Fitting an antibody to a Klebsiella oxidoreductase

A protein surface that mixes oily side chains with charges and exposed backbone poses an awkward problem: a binder must cover the nonpolar parts without leaving polar groups buried and unpartnered. The site here, formed by strands and neighbouring loops, was such a surface. It belonged to a pyridine nucleotide-disulfide oxidoreductase from Klebsiella pneumoniae, and the sequence may represent just one domain. Every structure and outcome below came from computer prediction, not from laboratory measurement.

Target sequence: MVRSIRCNIQILGIPQAGSRTIVRDEPQGAIYFSLNADGRLTQLVAFNNARIVKLAKRWMAAGRDLSNVPLADPTFSLMSLR

Starting antibody Fv: VH: EVHLQQSGPELVKPGASVKMSCKTSGYTFTNHFMHWMKQSHGKSLEWIGGILPPVGLKTYNQKFKVRATLTVGRSSSTAYMDLRSLTSEDSAVYYCVRPSEKNRYGLAVWGAGTTVTVSS VL: DIVLTQSPGSLTVSLGQRATISCRASESLSIGKYNSLHWYQQKPGQSPKLLIYRASNLQFGIPARFNGSGSGTDFALTINPVEADDVATYFCQQSLILQKTFGGGTKLEIK

The two are predicted to dock like this:
Amino acid sequence: MVRSIRCNIQILGIPQAGSRTIVRDEPQGAIYFSLNADGRLTQLVAFNNARIVKLAKRWMAAGRDLSNVPLADPTFSLMSLR
Amino acid sequence: EVHLQQSGPELVKPGASVKMSCKTSGYTFTNHFMHWMKQSHGKSLEWIGGILPPVGLKTYNQKFKVRATLTVGRSSSTAYMDLRSLTSEDSAVYYCVRPSEKNRYGLAVWGAGTTVTVSS
Amino acid sequence: DIVLTQSPGSLTVSLGQRATISCRASESLSIGKYNSLHWYQQKPGQSPKLLIYRASNLQFGIPARFNGSGSGTDFALTINPVEADDVATYFCQQSLILQKTFGGGTKLEIK
Repeated sequence: MVRSIRCNIQILGIPQAGSRTIVRDEPQGAIYFSLNADGRLTQLVAFNNARIVKLAKRWMAAGRDLSNVPLADPTFSLMSLR
Repeated sequence: EVHLQQSGPELVKPGASVKMSCKTSGYTFTNHFMHWMKQSHGKSLEWIGGILPPVGLKTYNQKFKVRATLTVGRSSSTAYMDLRSLTSEDSAVYYCVRPSEKNRYGLAVWGAGTTVTVSS
Repeated sequence: DIVLTQSPGSLTVSLGQRATISCRASESLSIGKYNSLHWYQQKPGQSPKLLIYRASNLQFGIPARFNGSGSGTDFALTINPVEADDVATYFCQQSLILQKTFGGGTKLEIK
């Protein structure tokens, strides 16, 4: 018997050499933030989280420096950022 | 119950390639990376890379990126690692590893390892 | 890369005594009140076995004589009392980032 597990997985960007990938564990699924040396988001992988995908698109378009954002801390609301 | 079944030992010559497998039983590939680790005899573990099976997304330790390729066969629930251009420095035990379903924070599920011996 | 430095490299104790193994990280592993540092036991010829996750949480099936402590950059694994079955090498590992790194290991022996 084959069982299918349905996950909403959304990916932004592509893998880049030298990127550091920060893991944020939320109850509905993980979010993977890949940052370059300048602190800019180069790739996002999000499980069951359409809202972070929208936010990450804006960050990527703006070239936002995320070095000082506590991305891994699930108690910090990312939606409180612009 | 989640188990990782790794392929058997490999004895190869320098310059050869090996492709080892890691079959998952007890659940489907899901939202966890499958990681690959190298352990030379008597030493600590080195992370080679990881693959996210549902989408085939791969990430590599830069040390191994040129010579290692991670793939998945989703219908067989099997992850693969192809290691090329082997030298004696590649003689080691190679593990596939992932978190468990109940504990996603630690690496709770380990294969038994595939021993690779590179000799002339 | 996040470097994990374990000390000592080897440790010899008597049965029934306390063993303490240190792990120091090159950067903070704290995430709010959690720490992304894990401990493993490896016996000869076997795969590593998860003992402690997130610095201080006991993995299912692990005896309560194993205890993890510390935060930020400084962590310890304590085994009290040490039993003959505890002869093994112990590793710390960070999961703050996807790129996993391990400490160099601490070999525990019994007098």

Binder residues carry H: for the heavy chain or L: for the light chain, and target residues have no prefix. Numbering is sequential along each chain. Each step was made from, and compared with, the best design so far, called the parent.

At the start, H:N31 and H:L52 rested on F47, H:F33 on Y32, and H:P54 and H:V55 on I9, with H:V55 also reaching I11. The third heavy-chain loop, CDR-H3, met D25 and E26. On the light chain, L:I97, L:L98 and L:Q99 of CDR-L3 lay along the strand from R20 to I22, L:E27 formed a salt bridge with R20, and L:I31 touched A72 and D73.

With H:L52D, L:I97E and L:L98V in place, the binder was predicted to hold the target far more loosely. No reliable pose emerged. In the parent, H:L52 had covered F47, L:I97 had lain against R20, T21 and I22, and L:L98 had touched T21 and Y32 while hydrogen bonding to T21, backbone to backbone. Carboxylates are costly to bury, so putting two in place of nonpolar contacts may have hurt.

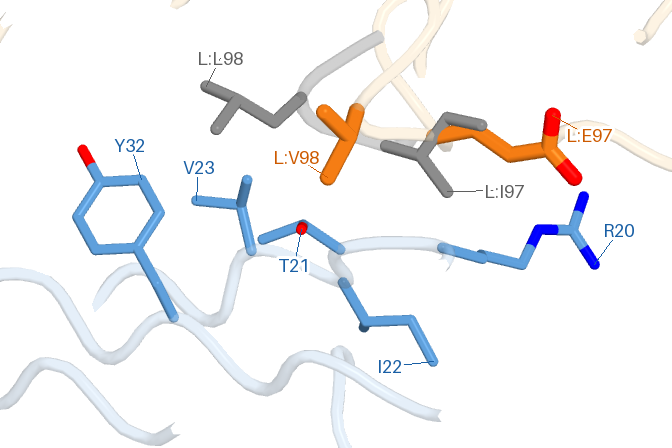
L:L98V and L:I97E beside R20, T21, I22, V23 and Y32, with the variant laid onto the parent's pose, old side chains gray, new ones orange and target residues blue. In every panel, a dashed line is a polar contact in that particular model; only those that persist from model to model count as bonds in the text.

Modelling of H:L52F, L:L96G and L:L98I placed the variant far below the parent. Again the binder found no convincing placement. L:L96 had only grazed I22 and V23, but glycine could have loosened the loop, and isoleucine, like valine, branches next to the backbone that bonded to T21. The larger ring at H:52 was another suspect.

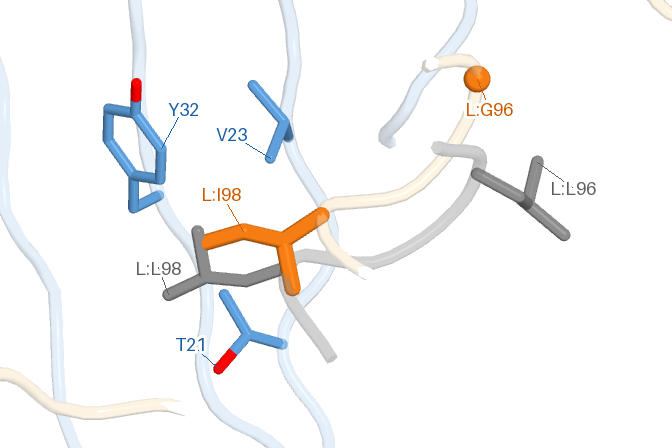
L:L98I and L:L96G near T21, V23 and Y32.

Against the parent, H:L52I, H:L57G and L:G32D likely lost on binding. H:I52 still met F47, but glycine gave up the contact of H:L57 with Q43, and L:D32 lost the faint touch on D73, a like charge. H:R104 gained P27, while H:N31 left F47 and H:V55 left I11. Thinner coverage of the hydrophobic patch was a plausible cost.

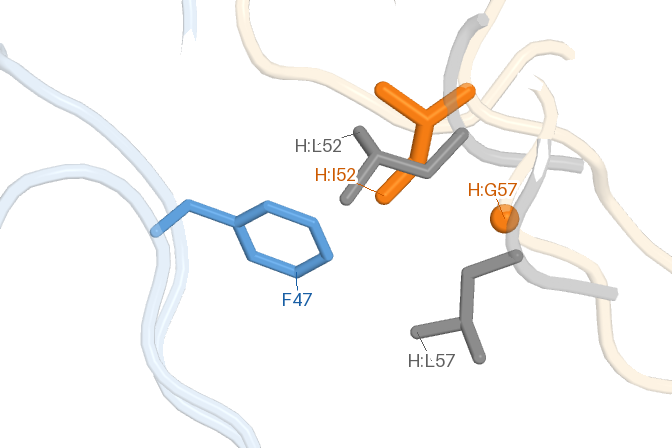
H:L52I and H:L57G with F47, the parent laid onto the new pose.

The computed verdict on H:T30I, H:F33M and H:L52F was reduced binding. H:30 made no lasting contact in either form. H:F52 reached Y32 as well as F47, but H:M33 only brushed Y32, where the old ring had packed. L:L98 gained V23 and L:I97 lost T21. The new aromatic contact apparently did not make up for the rest.

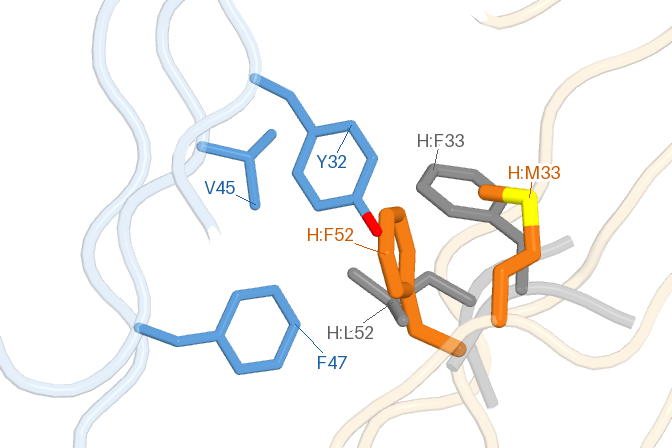
H:L52F and H:F33M beside Y32, V45 and F47.

The predicted affinity of the H:L52Q and L:I97M variant came out far behind the parent's. H:Q52 stayed on F47, though a polar amide is a poorer partner for that ring, and L:M97 kept R20 but lost T21 and I22. The pose shifted, adding V23 to the contacts of L:L98, pulling H:N31 off F47 and breaking the hydrogen bond from H:R104 to the E26 backbone.

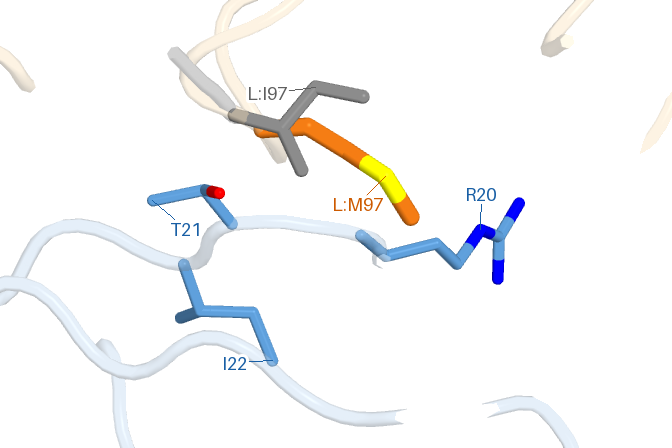
L:I97M beside R20, T21 and I22.

With H:F33W and H:Y105R, the binder was expected to bind about as before, so the parent stayed. Tryptophan kept the packing on Y32 and added a hydrogen bond, while H:R105 lost the tyrosine's contact with D25 despite its opposite charge. In a shifted pose, H:N103 touched V23 and hydrogen bonded to D25, but the links from H:N31 to F47 and H:R104 to E26 disappeared. Gains and losses seemed to cancel.

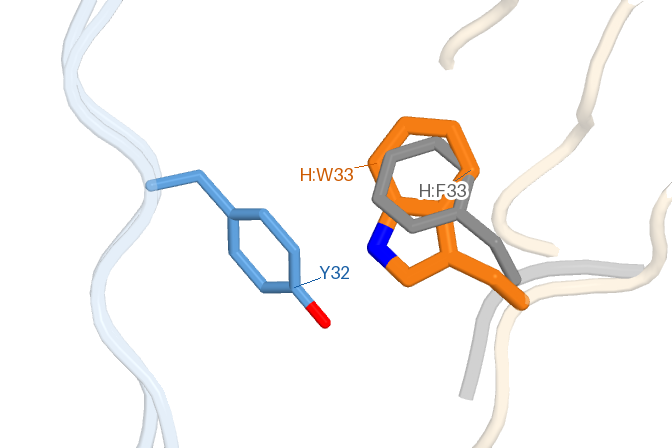
H:F33W beside Y32.

Modelling of H:N31Y and L:I31V placed the variant above the parent, and both substitutions were carried forward. Where asparagine had touched only F47, the broad tyrosine ring covered C7, I9 and F47. L:V31 kept A72 and D73, and L:L96 gained a backbone hydrogen bond with V23. Wider nonpolar coverage and better strand pairing were both reasonable explanations, though neither substitution was tested alone.

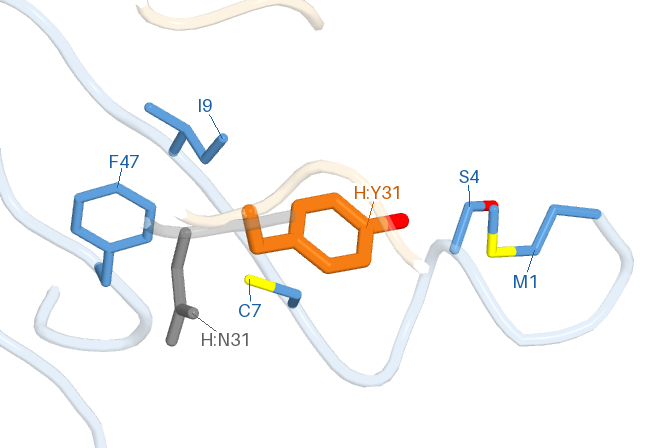
H:N31Y near C7, I9 and F47.

Against this new parent, H:L52Y, H:L57H and H:R104V likely lost on binding by a wide margin. The variant had no dependable pose. The two leucines had covered I9, F47 and V45, and H:R104 had touched G29 and bonded to the E26 backbone. Rigid, partly polar rings may have fitted that oily patch badly, and valine's side chain cannot form hydrogen bonds.

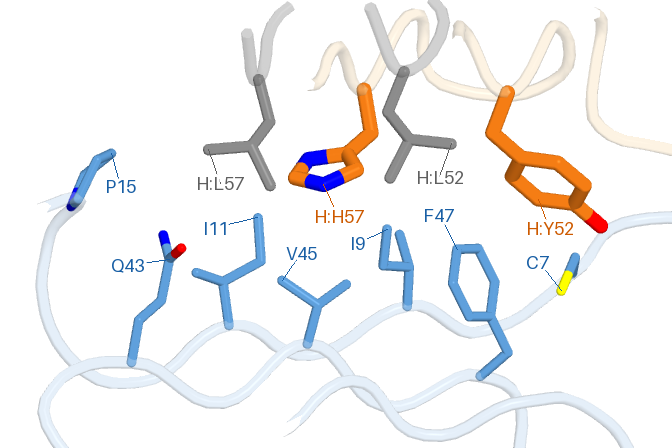
H:L52Y and H:L57H near I9, Q43, V45 and F47.

The predicted verdict on H:R104W and L:Q99N was weaker binding. Tryptophan exchanged the E26 bond and G29 contact for packing on P27, and the shorter L:N99 lost glutamine's light touch on S19, R20 and T21. H:F29 gained I5 and L:V31 gained P70, but a salt bridge between L:R54 and D25 broke. The new packing perhaps failed to repay the lost polar contacts.

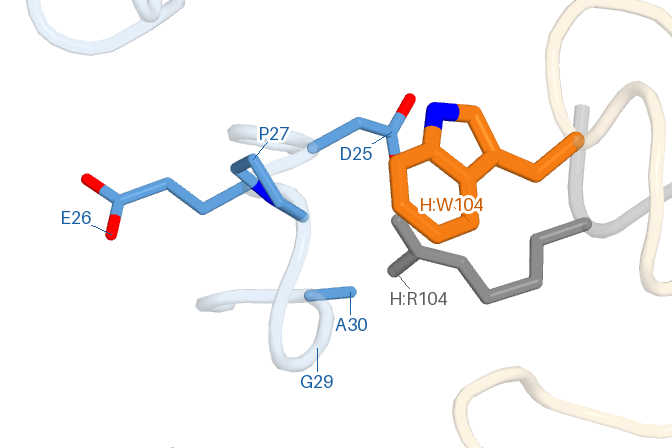
H:R104W beside D25, E26, P27 and G29.

The computed affinity of the L:R54K, L:S95K and L:L96R variant came out behind. L:K54 did not keep the D25 salt bridge, and L:K95 lost serine's slight contact with V23. L:R96 gave up the backbone bond to V23 and put its positive charge close to R20, where repulsion was likely. L:I97 also slipped off T21.

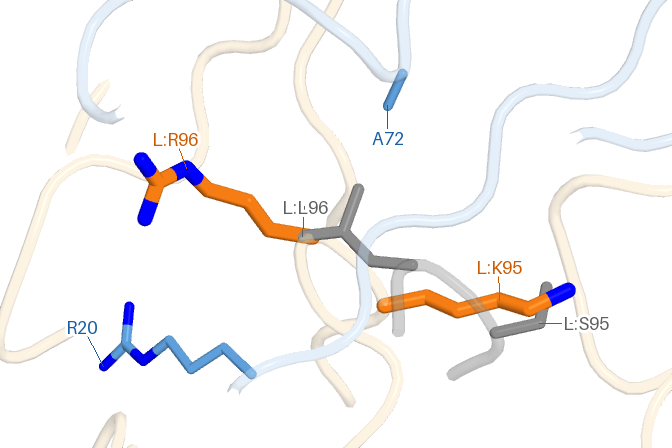
L:L96R and L:S95K with R20 and A72.

With H:R104N, L:N35Y and L:Q99E, the binder was predicted to bind more tightly, and this variant became the parent. L:E99 rested against R20 and hydrogen bonded to the T21 backbone, firming up a marginal contact with a charge suited to its neighbour. H:N104 gave up E26 and G29 and only skimmed V23, D25 and A72, while L:35 stayed clear of the target. The pose moved, bringing H:L52 onto Y32 and H:P54 onto F47, but separating H:Y105 and L:R54 from D25 and L:L96 from V23. Those lost contacts were evidently dispensable in this arrangement.

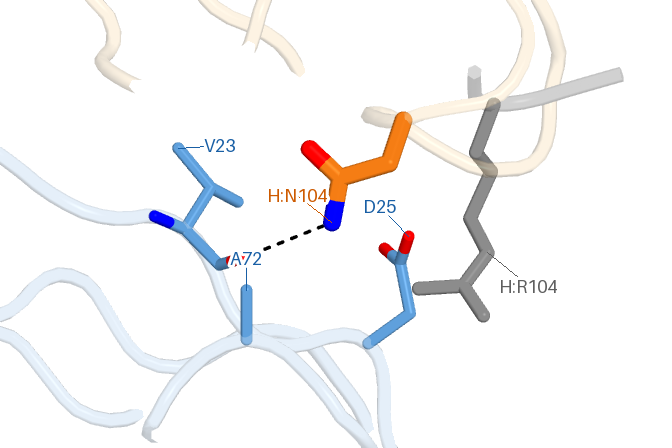
H:R104N near V23, D25 and A72, the parent laid onto the new pose.

Modelling of H:T59S, L:L98S and L:E99Y placed the variant far below the parent. No trustworthy pose was found. H:T59 had made no stable contact, so suspicion fell on the light chain. Serine was probably too small to replace leucine against T21 and V23, and tyrosine removed the negative charge beside R20.

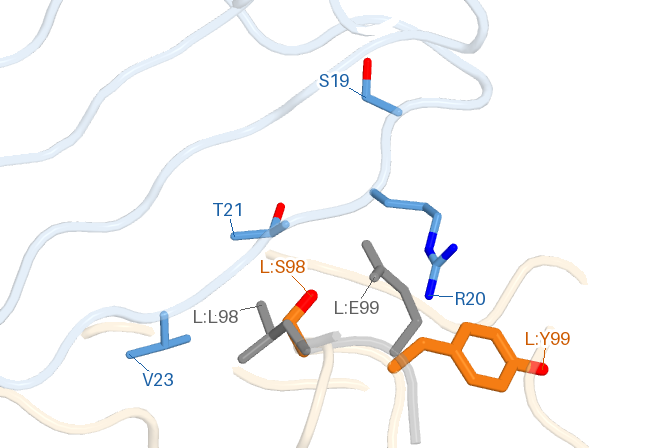
L:L98S and L:E99Y beside S19, R20, T21 and V23.

Against the parent, H:P54Y, L:G32Y and L:L98H likely lost on binding. H:Y54 met I9 instead of F47, while L:Y32 turned a faint touch on D73 into packing on D73 and P74. L:H98 kept T21 and its backbone bond but lost V23. The shifted pose added contacts with I9, V45 and T21, yet H:Y31 left F47 and H:L52 left Y32. Uncovering those target rings may have been the expensive part.

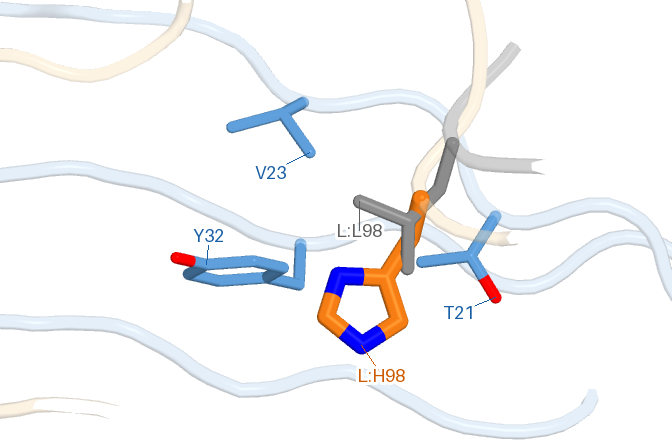
L:L98H beside T21, V23 and Y32.

The computed verdict on H:Y31R, H:P54A and L:G32Y was improved binding, and all three were kept. H:R31 let go of C7 but stayed on F47 and hydrogen bonded to the Q28 backbone, as arginine's long stem and polar tip allow. The small H:A54 preserved proline's contact with F47. L:Y32 spread over P70, D73 and F76, where glycine had offered almost nothing, and L:K33 and L:Y34 also engaged D73. L:G32Y had now appeared in both a loss and a gain, so any benefit probably depended on its company.

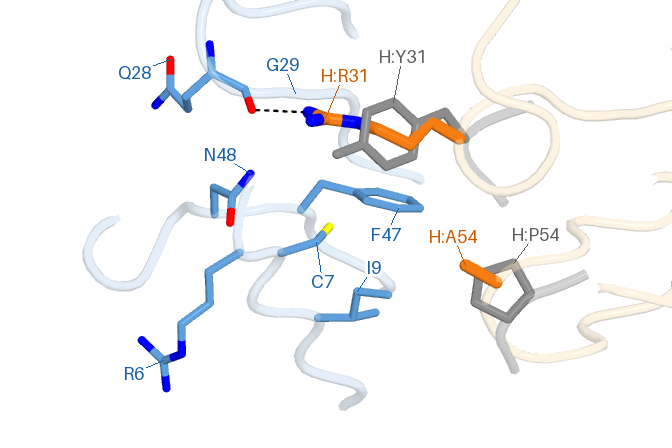
H:Y31R and H:P54A near C7, I9, Q28 and F47.

The predicted affinity of the H:F29L, H:R31Y and H:H32Q variant came out far behind. The restored tyrosine covered C7 and F47 but lacked the Q28 bond. H:L57 gained V45, while H:A54 lost F47 and H:N103 lost its contact with V23 and its backbone bond to D25. Tyrosine had served well earlier, so it hardly explained so large a drop. H:29 and H:32 had no stable target contacts, but may have supported the loop's shape.

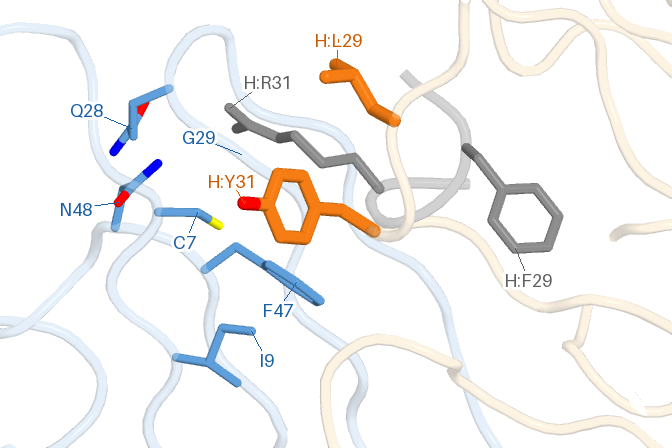
H:R31Y and H:F29L with C7, I9, Q28 and F47.

With H:N103R, L:Y32R and L:L98M, the binder was expected to bind more loosely. H:R103 kept the backbone bond to D25 and touched A30, but lost asparagine's side-chain bond to D25 and its packing on D25 and V23. L:R32 retained tyrosine's contacts and added a salt bridge to D73, and L:M98 held T21 and gained Y32. The light chain also picked up P74, V23 and a further T21 contact, although L:K33 lost its bond to D73, H:L52 left Y32 and H:A54 left F47. With so many gains, the contacts did not clearly explain the decline.

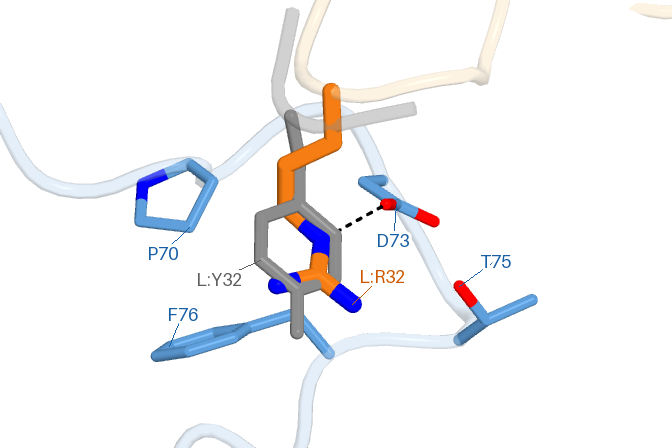
L:Y32R beside P70, D73, T75 and F76.

The best design was therefore the one completed by H:Y31R, H:P54A and L:G32Y, which also carried H:R104N, L:I31V, L:N35Y and L:Q99E. It was predicted to bind far better than the start, with a well-defined interface.

Final design: VH: EVHLQQSGPELVKPGASVKMSCKTSGYTFTRHFMHWMKQSHGKSLEWIGGILPAVGLKTYNQKFKVRATLTVGRSSSTAYMDLRSLTSEDSAVYYCVRPSEKNNYGLAVWGAGTTVTVSS VL: DIVLTQSPGSLTVSLGQRATISCRASESLSVYKYYSLHWYQQKPGQSPKLLIYRASNLQFGIPARFNGSGSGTDFALTINPVEADDVATYFCQQSLILEKTFGGGTKLEIK

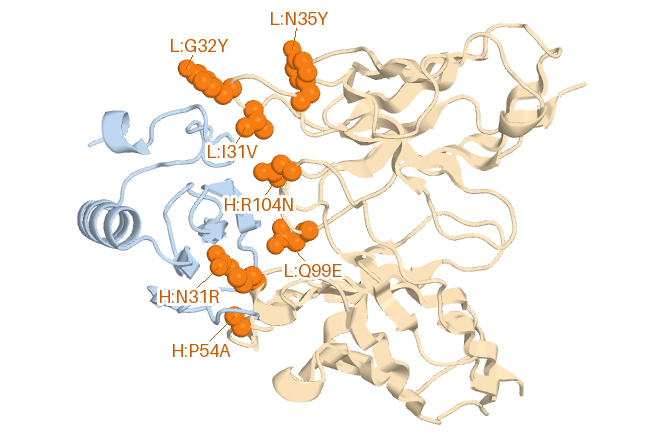
The whole final complex, with the target pale blue, the binder pale orange and side chains that differ from the start as orange spheres.

Because substitutions always came in groups, the preferences of single positions remained inferences. Over I9, I11, Y32 and F47, the predictions favored compact nonpolar side chains, H:L52, H:A54 and H:V55, beside an aromatic ring at H:33. At H:31 they favored a large residue lying on F47, with arginine also reaching the Q28 backbone. Near V23 and D25 they favored small polar amides: H:N103 bonded to D25, and H:N104 ended up bonded to the V23 backbone.

Along R20 and T21, the predictions favored L:I97 and L:L98 for packing, a backbone bond from L:L98 to T21, and the acidic L:E27 and L:E99 nearby. On the loop bearing P70, D73 and F76, they favored L:V31 and a broad ring at L:32. The changes to avoid were replacing H:L52 or L:L98, since every variant that did so fared worse, placing positive charge beside R20, and adding bulk that came with a loss of cover on F47.